User: The target is the molybdenum cofactor guanylyltransferase MobA from Neptuniibacter.

Target sequence: MSSTLALSEIRIAAVVLAGGQGLRMGNLDKGLVCFDGEPMISWTLKCLDPSIEKILINCNRNFDLYQDYGYELVQDELDDFQGPLAGIYAAMAKLDTKYTHLLVLPCDTPLIDQKLLERLVSAVSGDRLAIHVLQTNEQPQFLHAVIPMVYQHNLLQWLSGGERAVYKWYKSLPLKYVEVPAVFNKTLKNINAKDDLA

Starting nanobody, numbered sequentially: QVQLQESGGGLVQPGGSLRLSCAASGSISSIKYMGWYRQAPGKQREPVAISDFGGNAYYAEPVKGRFTISRDNAQNKVYLQMNSLKPEDTAVYYCWLELLRDGSVSWGQGTQVTVSS

Co-folded model of the target and the binder:
């Protein structure tokens, strides 16, 4: 008979999603498009707390360019899967079992604030089995989230069923929103189309 | 390939206790996760308490402090001690496991827990 009253430790890894097709930018690799003088992904990477022990970049092209950031790369491995959930699954499948949660970030919010990420991560201790998603003005930011690693297989089954919508998968599981003050609306701005690039 | 057998469900009054047990048999390699989900009528199945290979326990917020998971790796069993039960804990409780090597998942058939005055 084993004893399990020990409190679980939260061990968070991160993935930055750079595997999209960039369709609204003419199929450009969005993570490498420059914003304010540097590739967009570099701003997101700078925002990550140096104490995060494992950072993955999910990409499906330009591996030599992404490799230069010094983080482990992961590509989508399931032929039939597309969209952000495929990249999230690839990251989960790559990670060591010691990690309990995965911080997910897109590459196209270069104005992201480290304090927002800290707020998101700190919320996890309140409900370690919930997916936590940043939200501002009641608008969820589904790709700024912390996902329990225990759902890796659940995600595989979801993707095998043909669904790709991130919000639908999240809503099938315990889901909590981390509301942030409206003053942070501009820090969550996506850079994805004409107006945002100039 | 893996069969899960739950026991210990039943009818209990609010404030009462129950202890669920689950035994895994069949082609079992190392178990990555083993634990309990529940499904109330008209609701989605939700995680309740999960034990991982390293001995960590994860609890859903509504049960934290009231439920305790324990795991017997030598016998491939998991237990859920449910104290201070509330009517909202009424659900079918499912044993669940995931194997370490291939990630395969198995579900039990479920055991009914009813908390009613």
């Amino acid at each position: 008979m084993s004893s399990t009253l020990a409190l679980s430790e939260i061990r968070i890894a991160a993935v930055v999603l750079a595997g999209g097709q960039g369709l609204r930018m003419g199929n450009l690799d969005k993570g490498l498009v420059c914003f304010d003088g540097e590739p967009m992904i570099s701003w997101t990477l700078k925002c990550l707390d140096p104490s995060i022990e494992k950072i993955l970049i999910n990409c499906n092209r330009n591996f030599d360019l992404y490799q230069d950031y010094g983080y482990e790369l992961v590509q989508d491995e399931l032929d039939d899967f597309q969209g952000p959930l495929a990249g999230i699954y690839a990251a989960m499948a790559k990670l060591d079992t010691k990690y309990t949660h995965l911080l997910v970030l897109p590459c196209d919010t270069p104005l992201i604030d480290q304090k927002l990420l800290e707020r998101l991560v700190s919320a996890v201790s309140g409900d370690r089995l919930a997916i936590h998603v940043l939200q501002t003005n009641e608008q969820p930011q589904f790709l700024h989230a912390v996902i329990p690693m225990v759902y890796q297989h659940n995600l595989l089954q979801w993707l095998s069923g043909g669904e790709r919508a991130v919000y639908k998968w999240y809503k099938s599981l315990p889901l909590k929103y981390v509301e942030v003050p409206a003053v942070f609306n501009k820090t969550l701005k996506n850079i994805n189309a004409k107006d945002d690039l100039a | 390939q893996v069969q899960l057998q739950e026991s210990g469900g039943g009818l209990v009054q609010p404030g009462g206790s129950l202890r669920l047990s689950c035994a895994a048999s069949g082609s079992i390699s190392s178990i990555k996760y083993m634990g309990w989900y529940r499904q109330a009528p008209g609701k989605q199945r939700e995680p309740v308490a999960i034990s991982d290979f390293g001995g960590n326990a994860y609890y859903a917020e509504p049960v934290k402090g009231r439920f305790t998971i324990s795991r017997d790796n030598a016998q491939n069993k998991v237990y859920l001690q449910m104290n201070s039960l509330k009517p909202e804990d009424t659900a079918v409780y499912y044993c669940w496991l995931e194997l370490l090597r291939d990630g395969s998942v198995s579900w039990g058939q479920g055991t009914q827990v009813t908390v009613s005055s």

Expert: Every structure and outcome here reflects a computed view of the interface, not a laboratory measurement.

User: The first trial makes p.Asn56Tyr in the binder's CDR2 and p.Glu98Ser in CDR3. Asn56 rests against target Ser8, and Glu98 grazes target His153. Does binding rise?

Expert: No, predicted binding falls, and the starting design remains the running best. The variant has no reliable pose. Tyrosine may be too bulky beside Ser8, but either change could be responsible.

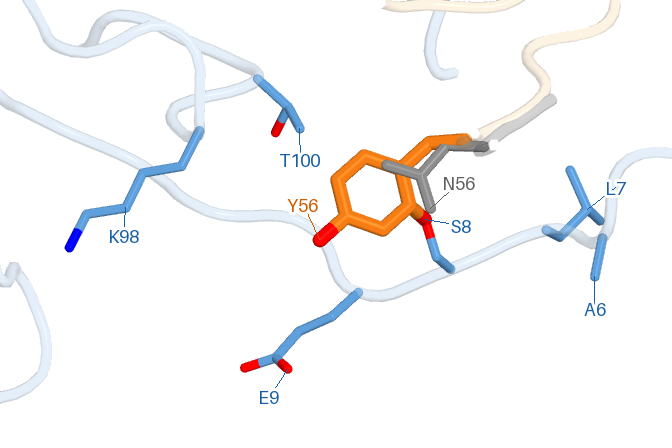
Position 56 with p.Asn56Tyr near target Ser8 and Glu9, with the old side chain gray, the new orange and target residues blue. Only one of the repeated predictions is pictured each time, with dashes for its possible hydrogen bonds; some don't hold up in repeat predictions, and the text doesn't count them.

User: Binder Tyr33, in CDR1, lies against target Val150. Does p.Tyr33Thr, together with p.Glu98Gln beside target His153, tend to improve or spoil binding?

Expert: It tends to spoil predicted binding, so neither change stays. The binder's placement becomes uncertain. Threonine plausibly covers less of the hydrophobic valine than an aromatic ring does.

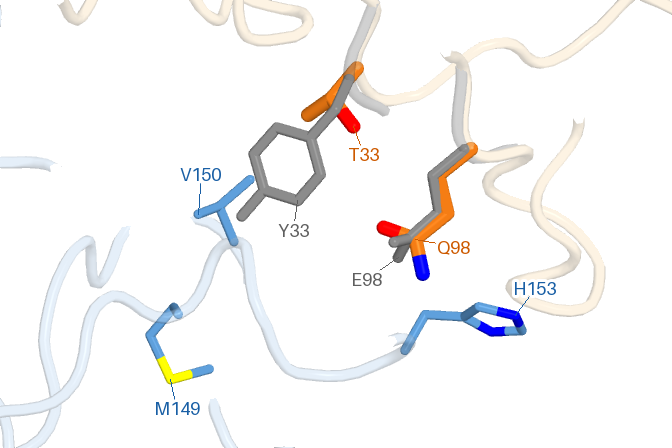
The changes p.Tyr33Thr and p.Glu98Gln with target Met149, Val150 and His153.

User: Can I order p.Tyr33Phe with p.Val105Ile without losing binding? The old residues contact target Val150 and, from CDR3, target His153.

Expert: No, binding is expected to drop, and the pair is set aside. No dependable pose emerges, although both changes are conservative. Either tyrosine's hydroxyl matters or isoleucine's extra carbon fits poorly; this trial cannot tell which.

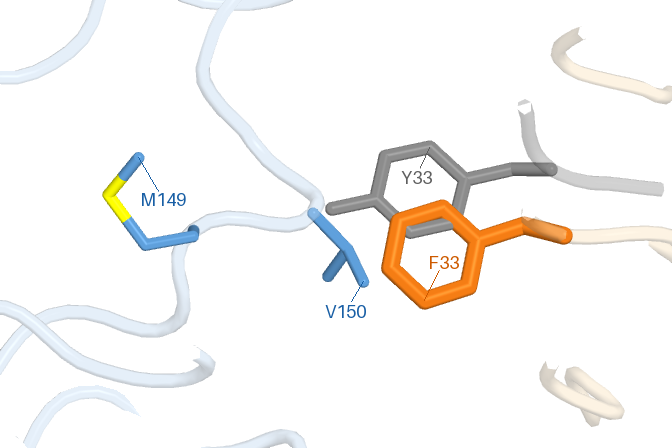
The change p.Tyr33Phe beside target Met149 and Val150.

User: Could p.Ala57Met with p.Trp96Ile boost binding? Ala57 in CDR2 brushes target Ala6 and Ser8, while Trp96 in CDR3 presses on target Val150.

Expert: No, the prediction is weaker binding, so the running best stands. The complex is not placed with confidence. Losing tryptophan's broad ring may uncover Val150, though methionine could also crowd its surroundings.

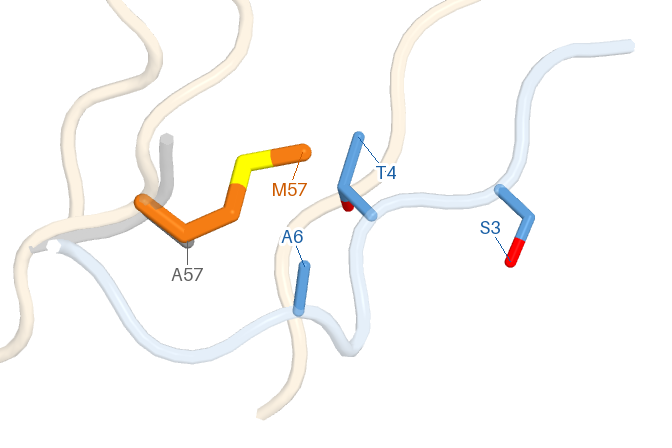
The change p.Ala57Met near target Ser3, Thr4 and Ala6.

User: If we make p.Ala57Pro and p.Tyr58Leu, do we lose affinity? Ala57 has those light contacts, and its neighbor Tyr58 lies against target Thr100 and Leu129.

Expert: No, we gain predicted affinity, and this becomes the running best. The pose shifts: Leu58 packs against target Arg128 and Leu129, and Pro57 grazes Arg128. Binder Asn56 reaches target Glu9 and binder Leu100 reaches target Thr97, while binder Lys64 loses its hydrogen bond to the target's Ser125 backbone. Proline may stiffen CDR2 while leucine suits the nonpolar Leu129, but their effects are not separated.

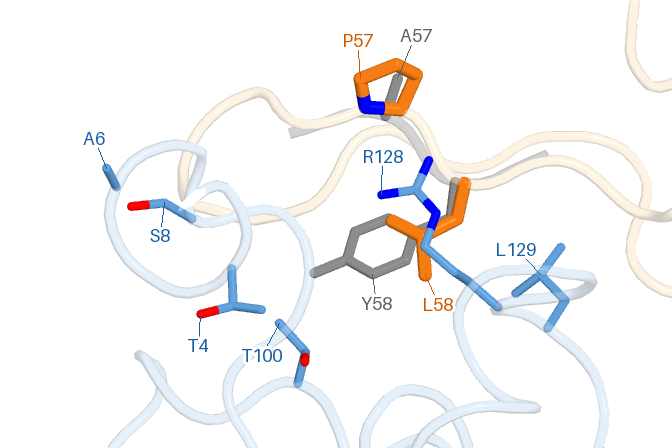
The changes p.Ala57Pro and p.Tyr58Leu with target Ser8, Thr100, Arg128 and Leu129.

User: Determine whether binding rises after p.Tyr33Glu and p.Phe53Ile. Tyr33 still covers target Val150, and Phe53 in CDR2 just reaches target Thr97.

Expert: No, computed binding falls sharply, and both are discarded. There is no trustworthy pose to inspect. A carboxylate against valine would shed water without gaining a partner, which may explain the loss.

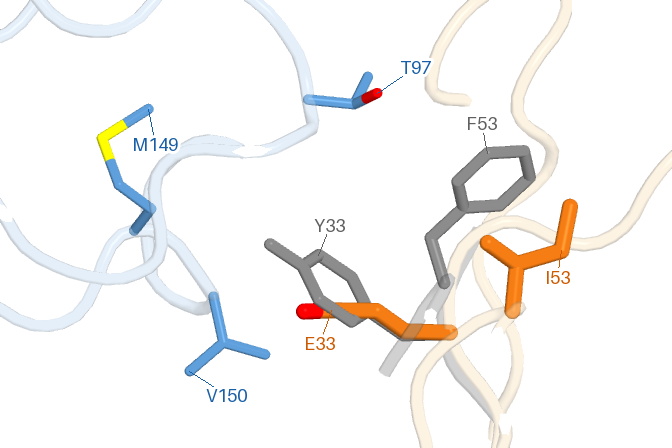
The changes p.Tyr33Glu and p.Phe53Ile with target Thr97, Met149 and Val150.

User: In CDR2, Ile50 contacts target Val150 and Asn56 contacts target Glu9. Do p.Ile50Leu and p.Asn56Lys help or harm binding?

Expert: They harm it badly in the prediction and are not kept. The pose is unresolved. Lysine might seem suited to Glu9, but target Arg128 is nearby too, and leucine branches differently from isoleucine, so either charge or shape could be at fault.

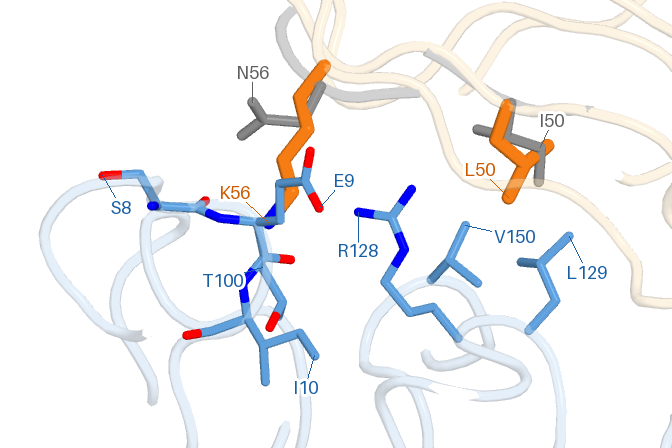
The changes p.Ile50Leu and p.Asn56Lys with target Glu9, Arg128 and Val150.

User: Is it safe to order p.Lys32Arg with p.Gly103Asn? Lys32 in CDR1 now leans on target Thr97, and Gly103 in CDR3 skims target His153.

Expert: Yes, modelled binding improves, and both join the running best. Arg32 keeps the Thr97 contact and hydrogen-bonds to target Gln152, while the Asn103 backbone bonds to His153. Binder Asn56 loses its packing on target Glu9. The starting design had equivalents of both bonds, so the pair may help by recovering them in the shifted pose.

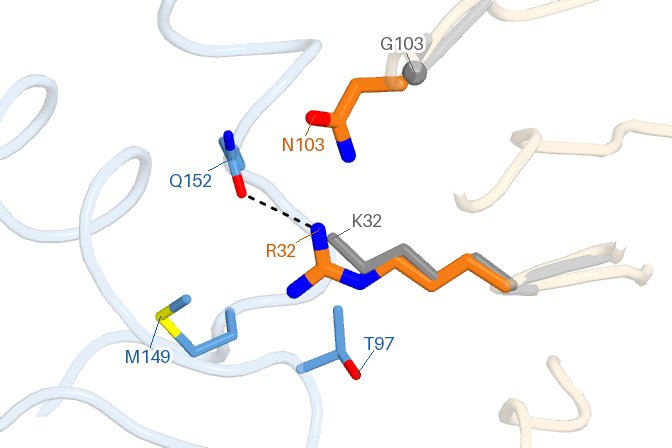
The changes p.Lys32Arg and p.Gly103Asn with target Thr97, Met149 and Gln152.

User: Could p.Gly55Asn and p.Asn56Ser strengthen binding? In CDR2, Gly55 has no lasting contact, and Asn56 only brushes target Ser8 and Glu9.

Expert: Yes, they likely strengthen it, as modelled, and both carry forward. Asn55 settles against target Thr100. Ser56 packs on target Glu9, and its backbone hydrogen-bonds to the target's Ser8 backbone and to Arg128. A smaller side chain may let the main chain approach more closely, consistent with tyrosine and lysine faring poorly here.

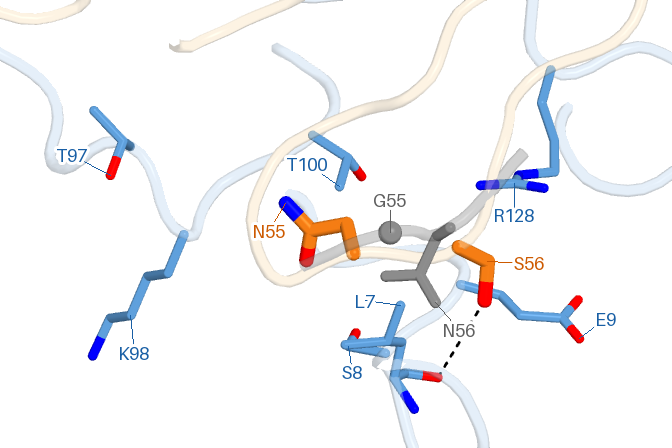
The changes p.Gly55Asn and p.Asn56Ser with target Ser8, Glu9, Thr100 and Arg128.

User: Do we lose affinity with p.Gly54Glu and p.Tyr59Glu? Both sit in CDR2, where Gly54 grazes target Leu7 and Tyr59 grazes target Asp127 and Leu129.

Expert: Yes, predicted affinity falls steeply, leaving the running best unchanged. Glu54 finds no steady partner, and Glu59 keeps only the same faint contacts. Binder Asn55 and Ser56 lose their packing, and binder Tyr33 loses a hydrogen bond it had formed to the target's Val150 backbone. Repulsion between Glu59 and Asp127 is one possible cause.

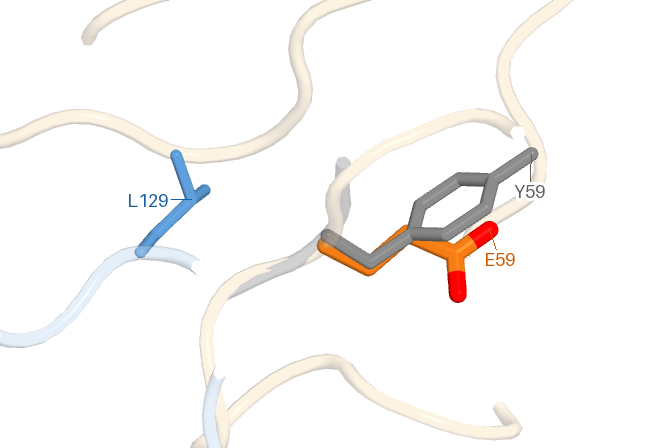
The change p.Tyr59Glu beside target Leu129.

User: Does binding rise after p.Gly54Glu with p.Glu98Gln? Gly54 is still near target Leu7, and Glu98 lightly touches target Val150 and His153.

Expert: Yes, it rises in the prediction, giving a new running best. Glu54 packs against target Thr97 and Lys98, hydrogen-bonding to Thr97 and the Lys98 backbone despite the like charge of nearby target Asp96. Binder Asn55 also bonds to that backbone. Gln98 remains peripheral, and binder Tyr33 and Asn103 lose their bonds to target Val150 and His153. Glutamate at 54 evidently can fit, which casts suspicion on Glu59 in the previous trial, although Gln98 may contribute here.

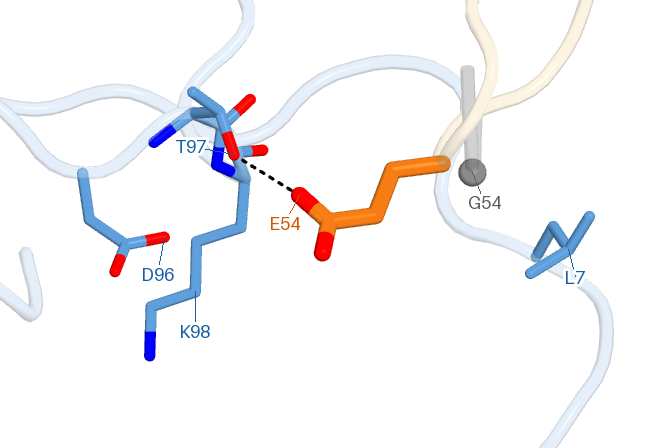
The change p.Gly54Glu with target Leu7, Asp96, Thr97 and Lys98.

User: Arg32 rests on target Thr97, and Tyr59 still skims target Asp127 and Leu129. Do p.Arg32Lys and p.Tyr59Glu improve or spoil binding?

Expert: They spoil predicted binding severely and are dropped. No convincing pose remains. Glu59 has now appeared in two large losses, in keeping with repulsion from Asp127, though giving up arginine may add to this one.

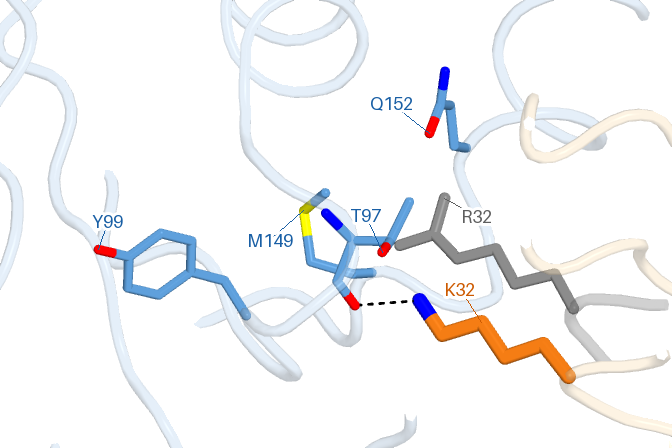
The change p.Arg32Lys with target Thr97, Met149 and Gln152.

User: Can I order p.Arg32Asn and p.Asn55Arg without worrying about binding? Arg32 contacts target Thr97, while Asn55 bonds to the target's Lys98 backbone and packs on its Thr100.

Expert: No, a large drop is expected, so the running best holds. The binder cannot be positioned reliably. Asparagine may be too short at 32, and arginine at 55 brings bulk and positive charge near target Arg11 and Lys98.

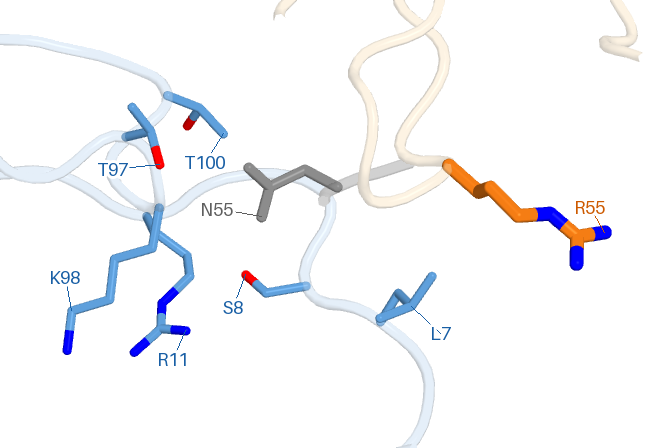
The change p.Asn55Arg with target Arg11, Lys98 and Thr100.

User: Could p.Asn55Gly and p.Asn103Gly boost binding? Asn55 engages target Lys98 and Thr100, while Asn103 now only brushes target Gln152 and His153.

Expert: No, computed binding is much weaker, and both asparagines stay. The docking becomes uncertain. Restoring the glycines removes a side chain from Thr100 and may loosen both loops.

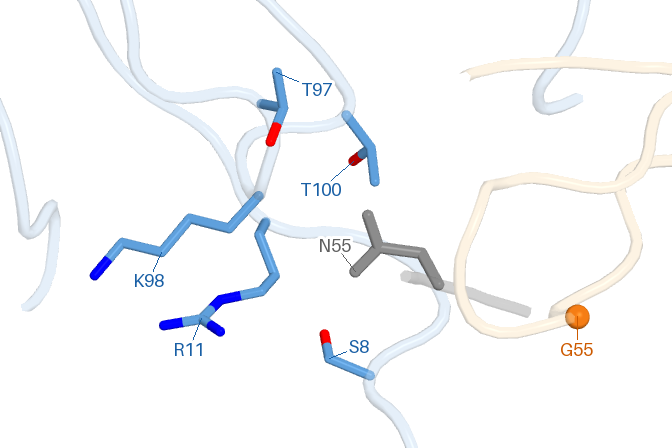
The change p.Asn55Gly with target Thr97, Lys98 and Thr100.

User: If we make p.Asp52Leu and p.Arg101Ala, do we lose affinity? Asp52 in CDR2 grazes target Thr100, and Arg101 in CDR3 has no consistent contact.

Expert: No, predicted affinity is about the same, and the running best is retained. Leu52 lightly touches target Arg128 and Val150, and Ala101 has no steady partner. Binder Asn55 and Ser56 gain hydrogen bonds with target Glu9. Binder Glu54 loses its bond to target Thr97 but escapes target Asp96, and framework Gln44 loses a bond to the target's Lys171 backbone. These exchanges may roughly cancel.

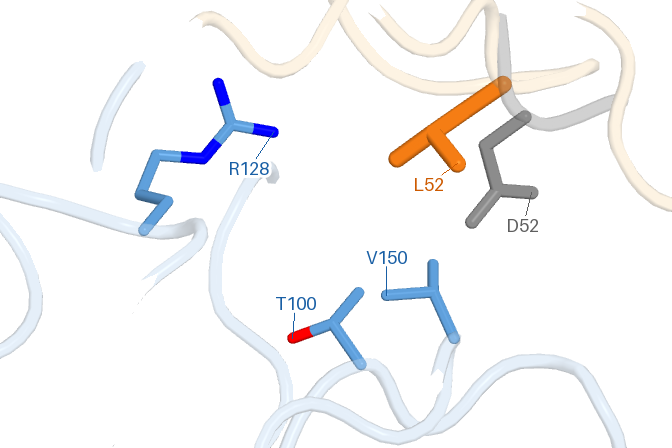
The change p.Asp52Leu with target Thr100, Arg128 and Val150.

User: Determine whether binding rises after p.Arg32Pro and p.Leu58Arg. Arg32 lies on target Thr97, and Leu58 on target Arg128 and Leu129.

Expert: No, modelled binding falls a long way, and neither is adopted. No pose is well supported. Proline could distort CDR1, while arginine at 58 would put positive charge beside Arg128.

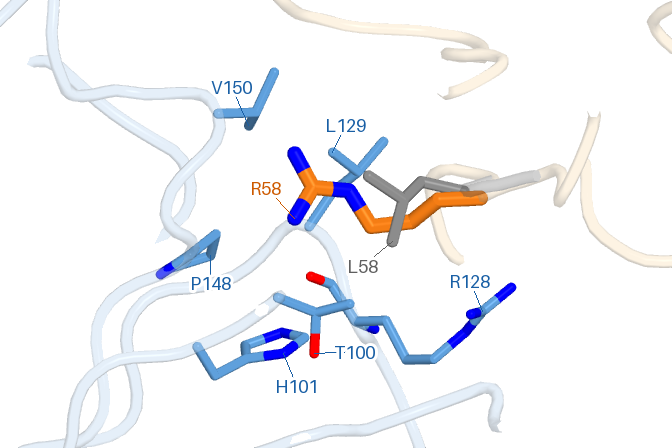
The change p.Leu58Arg with target Thr100, Arg128 and Leu129.

User: Tyr33 covers target Val150, and Val105 meets target His153. Would p.Tyr33Arg with p.Val105Ile tend to help or hurt?

Expert: It hurts predicted binding greatly, so the running best stays. The arrangement of the complex is unclear. Arginine is probably a poor cover for valine, though Ile105 also featured in an earlier loss.

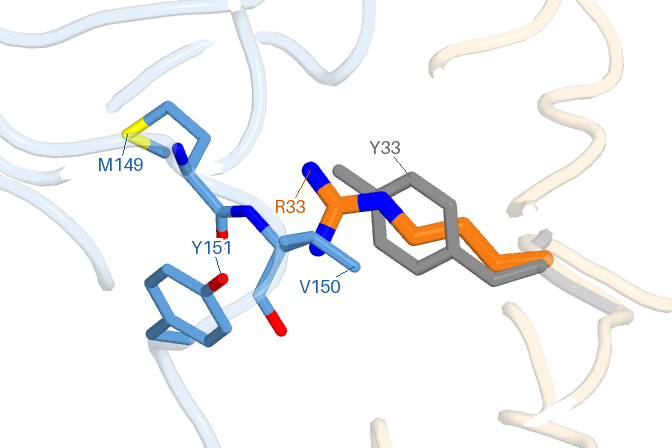
The change p.Tyr33Arg with target Met149, Val150 and Tyr151.

User: Can I safely order p.Ile50Arg with p.Asn55Lys? Ile50 packs against target Val150, and Asn55 holds target Lys98 and Thr100.

Expert: No, binding is predicted to drop heavily, and both are rejected. Again no credible pose appears. Arginine would likely bury a charge in a hydrophobic patch, while lysine would sit near the like-charged Lys98.

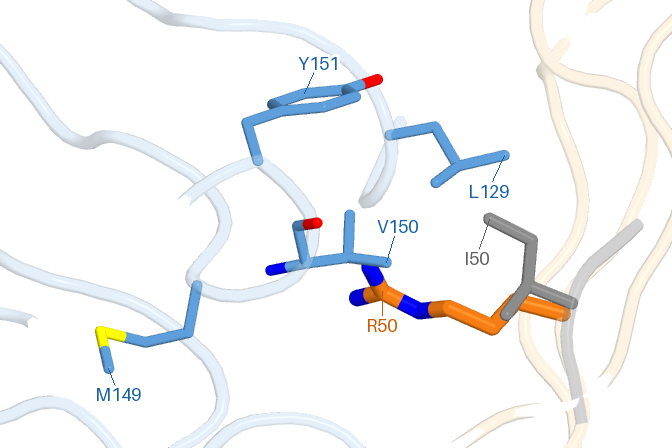
The change p.Ile50Arg with target Leu129, Val150 and Tyr151.

User: Which design is best overall, and what does this target want?

Expert: The best combines p.Lys32Arg, p.Gly54Glu, p.Gly55Asn, p.Asn56Ser, p.Ala57Pro, p.Tyr58Leu, p.Glu98Gln and p.Gly103Asn. Its predicted binding is far better than the starting design's, with a confidently modelled interface.

Final sequence: QVQLQESGGGLVQPGGSLRLSCAASGSISSIRYMGWYRQAPGKQREPVAISDFENSPLYAEPVKGRFTISRDNAQNKVYLQMNSLKPEDTAVYYCWLQLLRDNSVSWGQGTQVTVSS

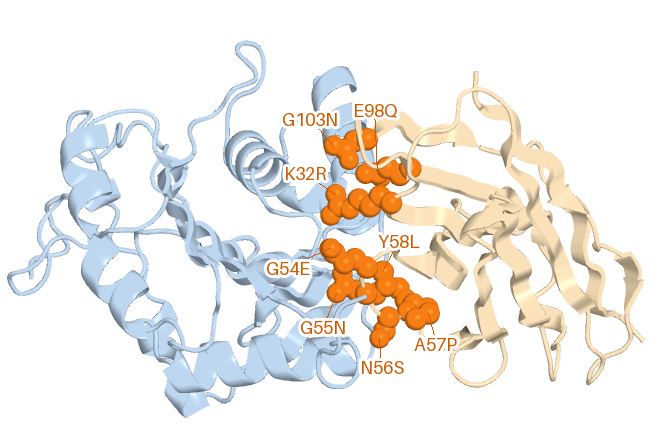
The whole final complex, with the target pale blue, the binder pale orange and side chains that differ from the start as orange spheres.

The predictions favor hydrophobic cover for target Val150 from binder Tyr33, Ile50 and Trp96, with Val105 against target His153. They also favor leucine at binder position 58 against target Arg128 and Leu129, beside Pro57, whose backbone bonds to Arg128.

Along the target's Thr97 to Thr100 loop, they favor hydrogen-bonding side chains at binder positions 54 and 55, glutamate and asparagine, with Arg32, Phe53 and Leu100 packing on Thr97. A small serine at binder position 56 suits target Glu9.

The binder's unchanged framework contributes too: Pro47 contacts target Leu129, Tyr151 and Pro174, Gln44 bonds to the target's Lys171 backbone, and Glu61 forms a salt bridge with target Lys176 despite lying near target Asp127.

Because changes came in pairs, individual preferences remain inferences. With that caveat, the predictions argue against shrinking or charging the residues around target Val150 and, on the binder, against bulk at 56, positive charge at 55 or 58, and glutamate at 59.